# Editing a minibinder against the UPF0102 protein IRI77_32685

This site poses a problem of mixed chemistry. A strand edge offers backbone hydrogen bonds, the helix beside it offers aromatic and aliphatic surface, and charged side chains border both. A binder has to fit all of these at once.

The target is the UPF0102 protein IRI77_32685 from Bryobacterales, possibly a single domain of it: MAWGRRAEDLAHRYLQAKGFQVVERNWVDPARRGEVDILAWDGDRLVFVEVKSRRNADFGDPERAIGEEKIKRLRRAAWFLLRRWRIPEEKARFDLVTVLFEPFEIRHIPDSWSLHRSNSVF

The starting design is a 67-residue minibinder: PDATITVEREDGTTTVRLDSPDEGASLAEQARSASRSAARSIGSDGEASIVVRLLLFYLNGDDLLDD

In silico complex, binder last:
Amino acid sequence: MAWGRRAEDLAHRYLQAKGFQVVERNWVDPARRGEVDILAWDGDRLVFVEVKSRRNADFGDPERAIGEEKIKRLRRAAWFLLRRWRIPEEKARFDLVTVLFEPFEIRHIPDSWSLHRSNSVF
Amino acid sequence: PDATITVEREDGTTTVRLDSPDEGASLAEQARSASRSAARSIGSDGEASIVVRLLLFYLNGDDLLDD
Repeated sequence: MAWGRRAEDLAHRYLQAKGFQVVERNWVDPARRGEVDILAWDGDRLVFVEVKSRRNADFGDPERAIGEEKIKRLRRAAWFLLRRWRIPEEKARFDLVTVLFEPFEIRHIPDSWSLHRSNSVF
Repeated sequence: PDATITVEREDGTTTVRLDSPDEGASLAEQARSASRSAARSIGSDGEASIVVRLLLFYLNGDDLLDD
């Protein structure tokens, strides 16, 4: 099994144990414009989670910014689902989970990315 | 000495880290070692116990280093 899939499985179960209700994994909209690794409820907030992993720390910090192209796909998925399900933007949250395997570390970073390119600037 | 789980919280970010004095131990061996100390940190900081259980569950049937 690839390390990335194991990291997503760990992130999924970690969030569940913290009380999130995971509703979807690897969701892609019908037009293939957007995607999200984990979609979950944290109370009344709909949380869009990106999962990043590395085998070890020598190859950089997994917390580093999500690539510009990936961010565009994440935003497309978020806008599609918020509109389709009629969820206000303020009820959405955009989290990052990072998994490092050697030495083992899991990190949950709420509000790591946003719907708007400059984090609230129009 | 047993491996330990460290939970750090800063600005809403939670970090759960497994630290082992035995650099040659596999991740599964480190998680087993840490399970003894994780039982003492139960309560509002149950995240250590969660991570130890997840590692033991996912690693018992699979080789961690194989893809």

The binder's second strand pairs with the target strand around I106, while its second helix lies across the target helix bearing L10, R13, Y14 and A17. All structures and changes in binding described here are computed, not measured. Edits always refer to binder residues, and each trial is compared with the baseline, the best design so far.

## T13E/T14W/V16N

What follows from three edits along the pairing strand? The design ranks worse. Binder E13 gains a salt bridge to target R107, and the backbone pairing survives. N16 hydrogen-bonds to target Y14 and I106, but gives up valine's packing against I106. Polar bonds may be poor compensation for that nonpolar contact, though no edit is tested separately here.

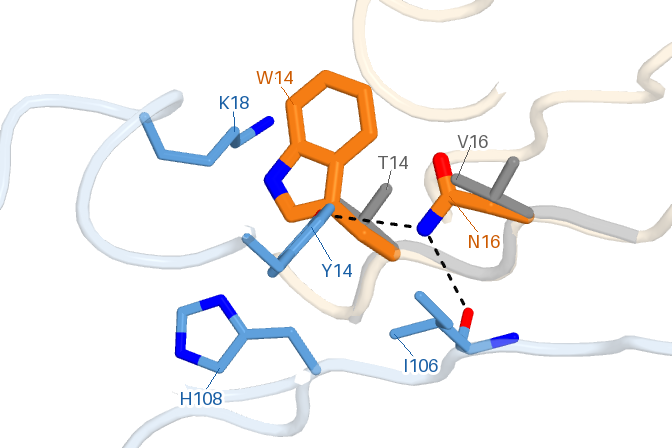
V16N and T14W beside target Y14, K18, I106 and H108, with old side chains gray, new ones orange and target residues blue. In every panel, a dashed line is a polar contact in that particular model; the text goes by what most predictions agree on, which may be fewer bonds.

## R17Q

How does glutamine fare in place of the strand's arginine? The predicted effect is negative. The salt bridge to target E105 disappears, and Q17 only grazes target P103. The binder also shifts, and its V16 loses contact with target I106. The charge pair probably helps hold the strand in place.

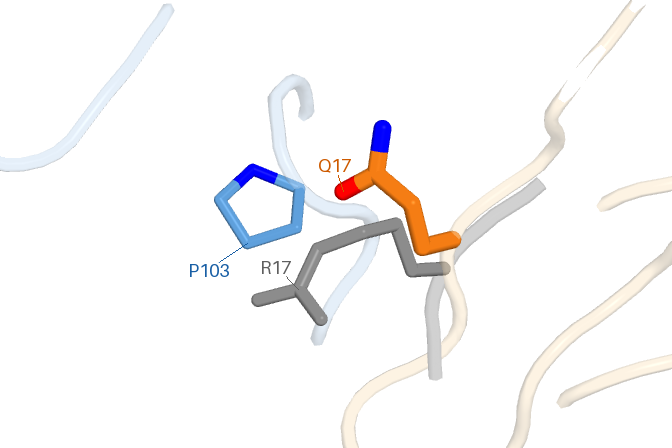
R17Q near target P103, with the old binder laid onto the new pose.

## T13I

Does it matter if this strand threonine becomes isoleucine? The ranking hardly moves. Both β-branched side chains rest on target I109, which suggests that the hydroxyl is dispensable and extra nonpolar bulk adds little.

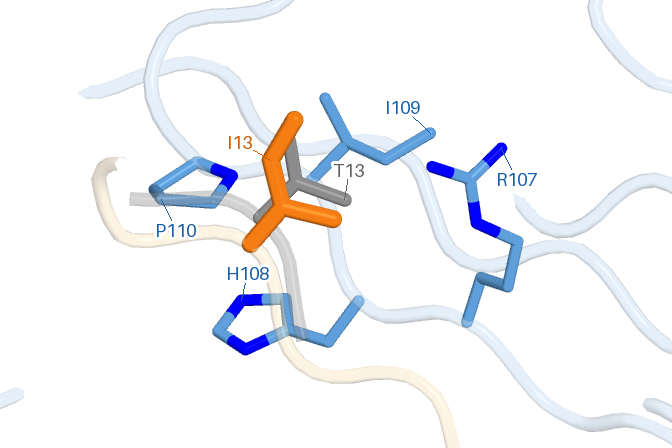
T13I beside target R107, H108, I109 and P110.

## L18Y/E47Y/D67N

What about two tyrosines and an asparagine at the tail? Predicted binding is far weaker, and no reliable pose emerges. In the baseline, L18 both pairs with and packs against target F104, while E47 forms a salt bridge with target K18. Crowding the first site or removing the second site's charge could be responsible.

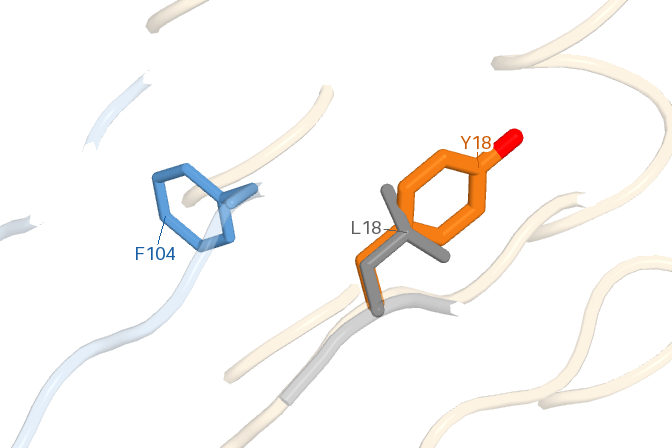
L18Y next to target F104.

## I50R

Can arginine stand in for isoleucine on the second helix? The design ranks about level with the baseline. Isoleucine touches target Y14 and A17, whereas arginine keeps only A17, presumably through its aliphatic stem. Salt bridges to target K18 and R6 also drop out, with no evident net cost.

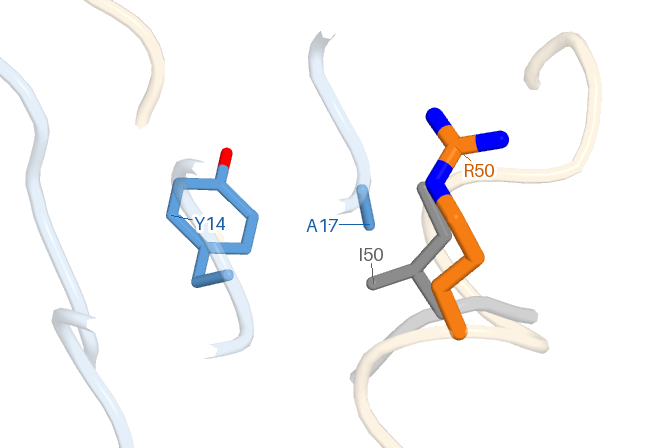
I50R with target Y14 and A17.

## L65R

What does a positive charge on the third helix do? Predicted binding is essentially unchanged. Neither side chain makes lasting contact with the target. The salt bridge between binder D62 and target R6 is lost, hinting that it contributes little.

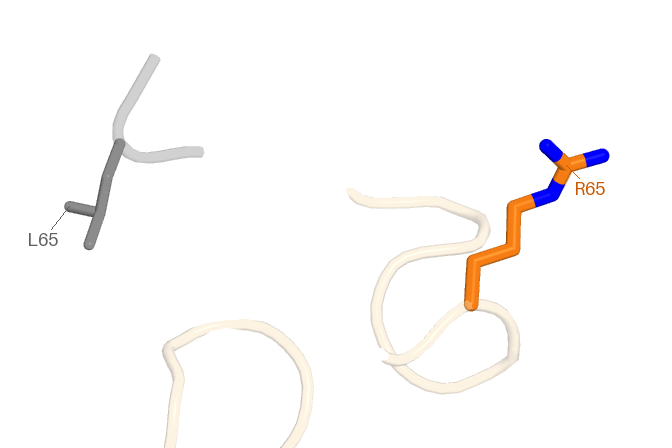
L65R, with the old binder laid onto the new pose and no target residue close enough to draw.

## R17L/L65V/D67V

How do three aliphatic replacements perform together? The design ranks far worse, and its placement on the target becomes uncertain. Leucine cannot reproduce R17's salt bridge to target E105, while the other two positions have no stable contact to lose. Together with R17Q, this points toward position 17 without isolating it.

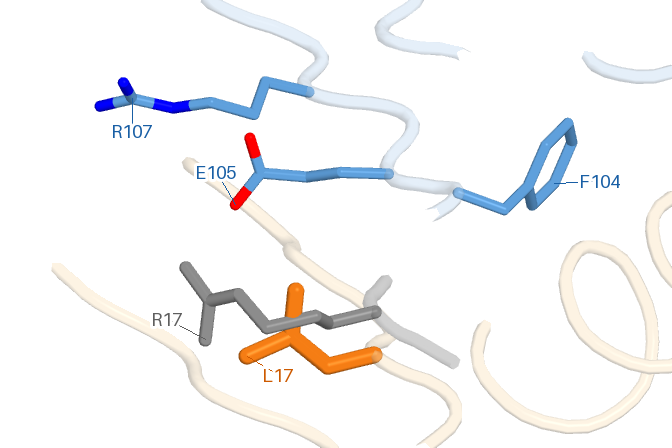
R17L near target F104, E105 and R107.

## L18E/Y58W/D66I

What happens when the strand, second helix and third helix all change? The predicted effect is strongly negative, with no dependable pose. Glutamate puts a charge where leucine meets target F104, and tryptophan needs more room than tyrosine against target D9 and L10. Either could disrupt the fit; binder D66 has no persistent contact in the baseline.

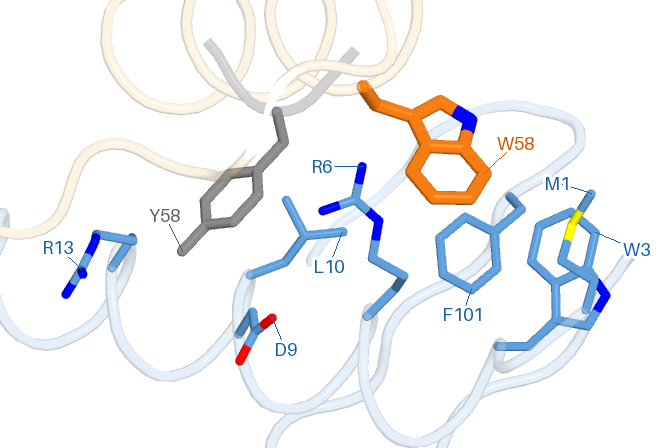
Y58W among target residues including R6, D9, L10, R13 and F101.

## V16A/I50Y/L54E

What comes of combining a smaller, a larger and a charged side chain? The binder is predicted to bind more weakly. A16 keeps its backbone bond to target I106 but packs on target Y14 instead. Binder Y50 and E54 both lose contact with Y14, although E54 gains a salt bridge to target R13. Thinner nonpolar packing may explain the loss, but the edits cannot be separated.

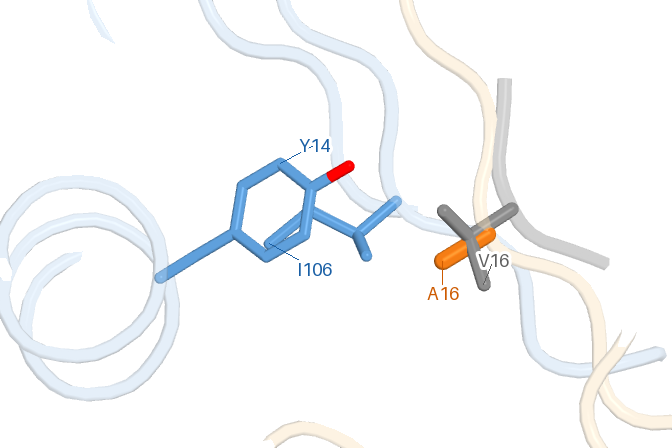
V16A with target Y14 and I106.

## L64A

Does trimming a leucine on the third helix make a difference? The ranking stays much the same. Leucine has no consistent target contact and alanine merely brushes target R6, so this side chain appears peripheral.

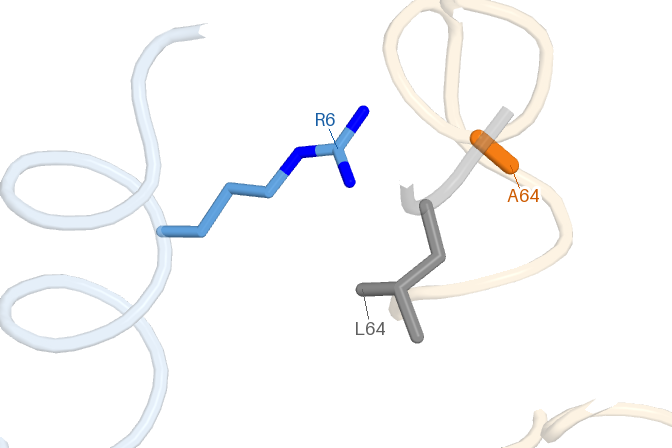
L64A near target R6, with the old binder laid onto the new pose.

## D62E

What if this aspartate grows by one methylene? The predicted effect is neutral. Glutamate keeps the charge but loses the salt bridge to target R6, while binder L65 settles against target D9 and R13. The third helix seems able to trade contacts at little cost.

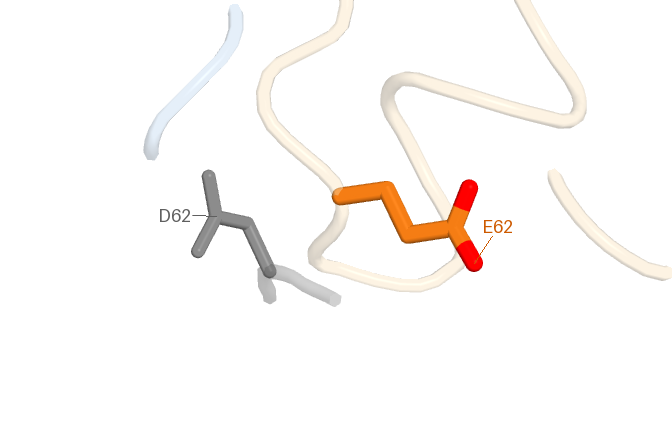
D62E, with the old binder laid onto the new pose and no target residue within drawing range.

## V16K

How does lysine do in the middle of the pairing strand? It ranks far worse, and the complex cannot be modelled with confidence. Valine suits a strand and packs against target I106. Lysine probably forces a long, charged side chain into that nonpolar space, and here a single edit accounts for the result.

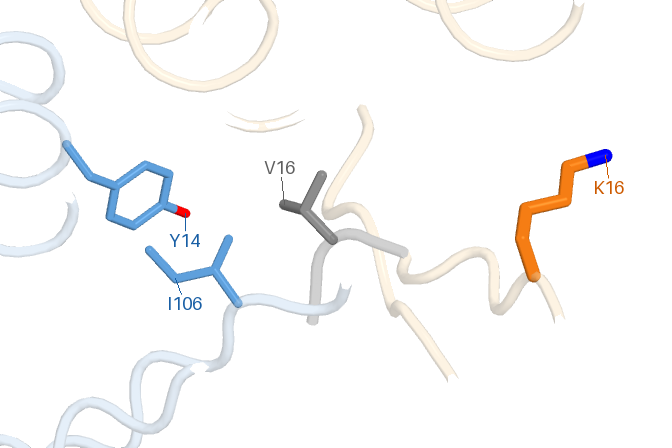
V16K beside target Y14 and I106, with the variant laid onto the earlier design's pose.

## T15V/I50R/L55I

What results from one strand edit and two on the second helix? The design is predicted to bind more tightly, and becomes the baseline. V15 still packs on target E105 and R107, without threonine's hydrogen bond to R107. R50 exchanges packing for a hydrogen bond to the backbone of target A17. Where L55 meets only target F104, I55 also reaches L10, Y14 and I106.

That broader nonpolar contact is a plausible source of the gain. I50R alone is neutral, but neither of the other edits is isolated, so the credit belongs to the combination.

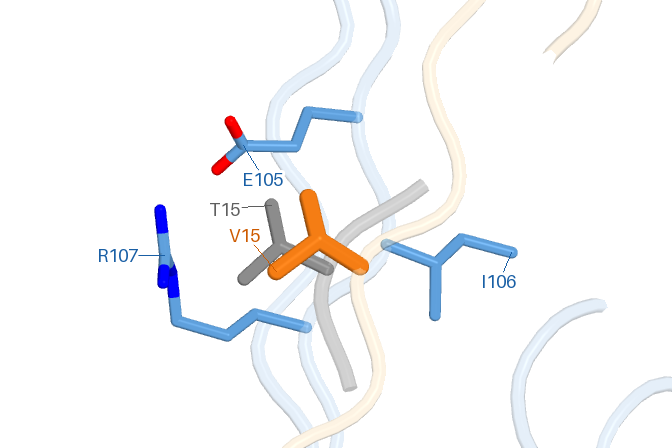
T15V against target E105, I106 and R107.

## L54S

What does a small polar residue do midway along the second helix? The predicted effect is positive, and L54S is carried forward. In the baseline, leucine packs on target R13 and A17; serine only skims them. The contacts do not explain the gain, though less bulk may let the helices sit together more comfortably.

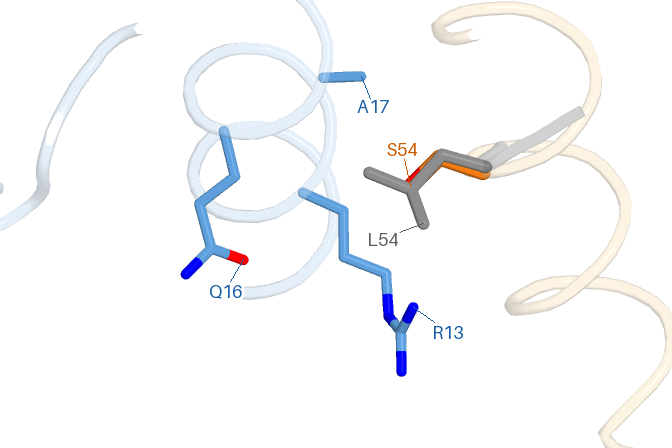
L54S facing target R13, Q16 and A17.

## V51I

How does one extra carbon at position 51 play out? The design ranks better, so V51I joins the baseline. Isoleucine touches the same target residues as valine, Y14 and A17. It may fill the space against them more completely while staying nonpolar.

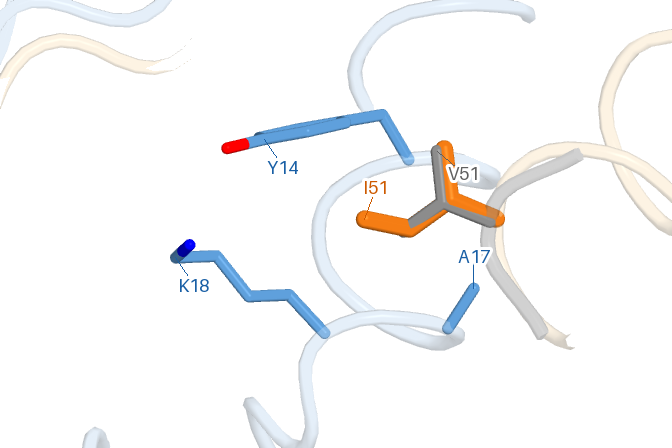
V51I beside target Y14, A17 and K18.

## F57E

What happens when glutamate replaces a helix phenylalanine? Predicted binding stays about where it is. The ring makes only slight contact with target R13, whereas E57 forms a salt bridge with it and binder S54 gains hydrogen bonds to it. These bonds may do little more than replace bonds to water.

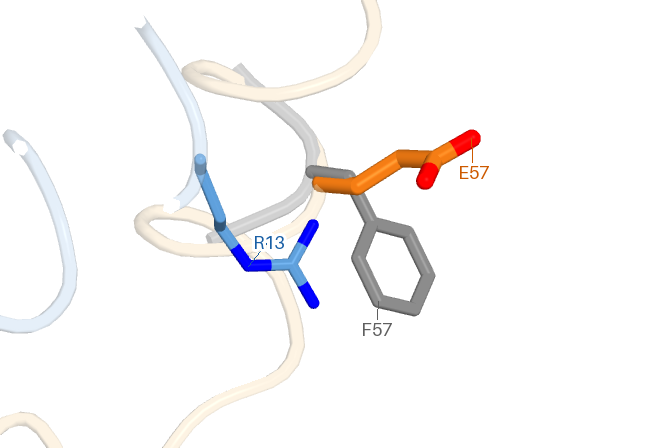
F57E next to target R13.

## D62N

Does removing the charge at position 62 matter? The design ranks about the same. In this baseline, neither aspartate nor asparagine holds on to the target. A backbone hydrogen bond from binder L64 to target R6 disappears without apparent penalty.

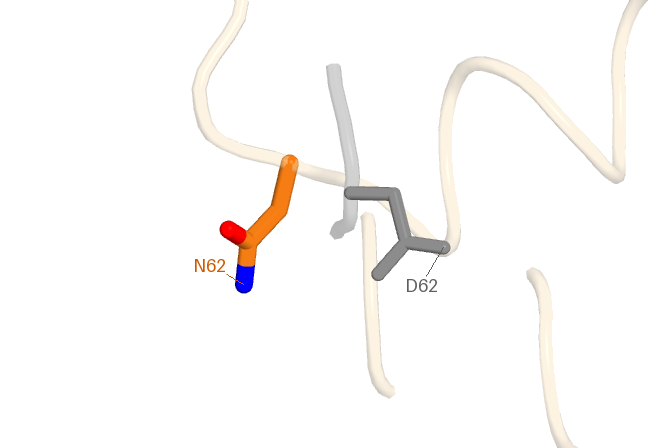
D62N, with the old binder laid onto the new pose and no target residue near enough to show.

## V16F/L59N/D67Q

How does an aromatic on the strand fare alongside two amides? The binder is predicted to bind much more weakly, and has no convincing pose. Phenylalanine may be too large where V16 meets target Y14. Asparagine also replaces a leucine that packs on target F104, and glutamine cannot keep D67's salt bridge to target R6. Any of these could contribute.

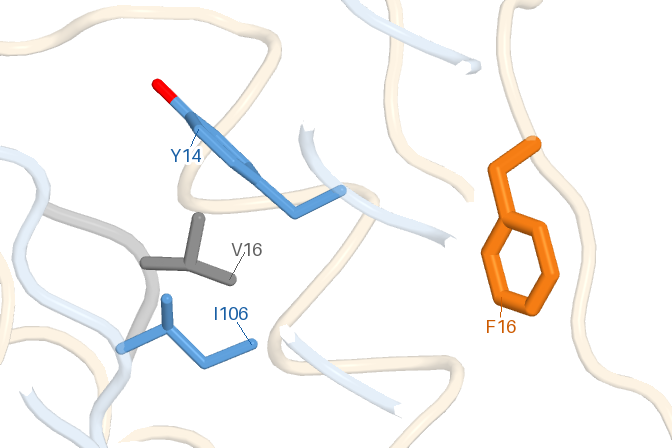
V16F near target Y14 and I106, with the variant laid onto the earlier design's pose.

## The resulting design

The best design carries T15V/I50R/V51I/L54S/L55I. It ranks far better than the start, and its interface is predicted with confidence.

Its sequence is: PDATITVEREDGTTVVRLDSPDEGASLAEQARSASRSAARSIGSDGEASRIVRSILFYLNGDDLLDD

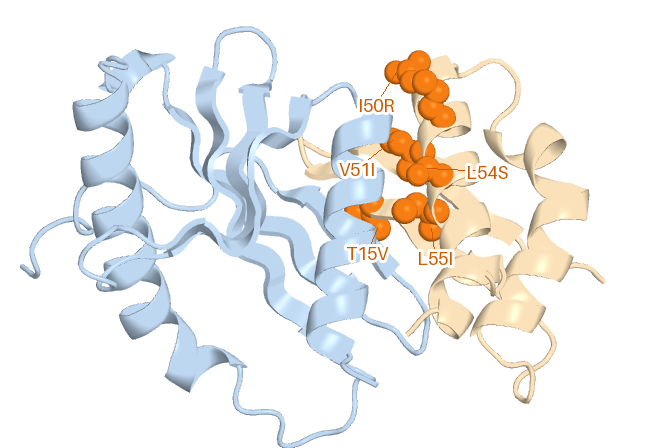
The whole final complex, with the target pale blue, the binder pale orange and side chains that differ from the start as orange spheres.

## What this target wants

The predictions favor a strand whose positions 14, 16 and 18 pair with the backbones of target H108, I106 and F104. Valine fares best of the residues tried at 16, where lysine is strongly disfavored and asparagine, alanine and phenylalanine appear only in designs that rank worse. They also favor keeping L18 against target F104 and R17 opposite target E105.

On the second helix, the favored pattern is isoleucine at 51 against target Y14 and A17, a small serine at 54 and, as part of a combination, isoleucine at 55 among target L10, Y14, F104 and I106. Binder Y58 and L59 extend the packing, and E47 pairs with target K18, though none of these is tested alone.

Single edits at binder positions 13, 50, 57, 62, 64 and 65 change little, and a new salt bridge to target R13 brings no predicted gain. Above all, the predictions favor close nonpolar packing at the center, and argue against putting charge there or giving up the charge pair with target E105.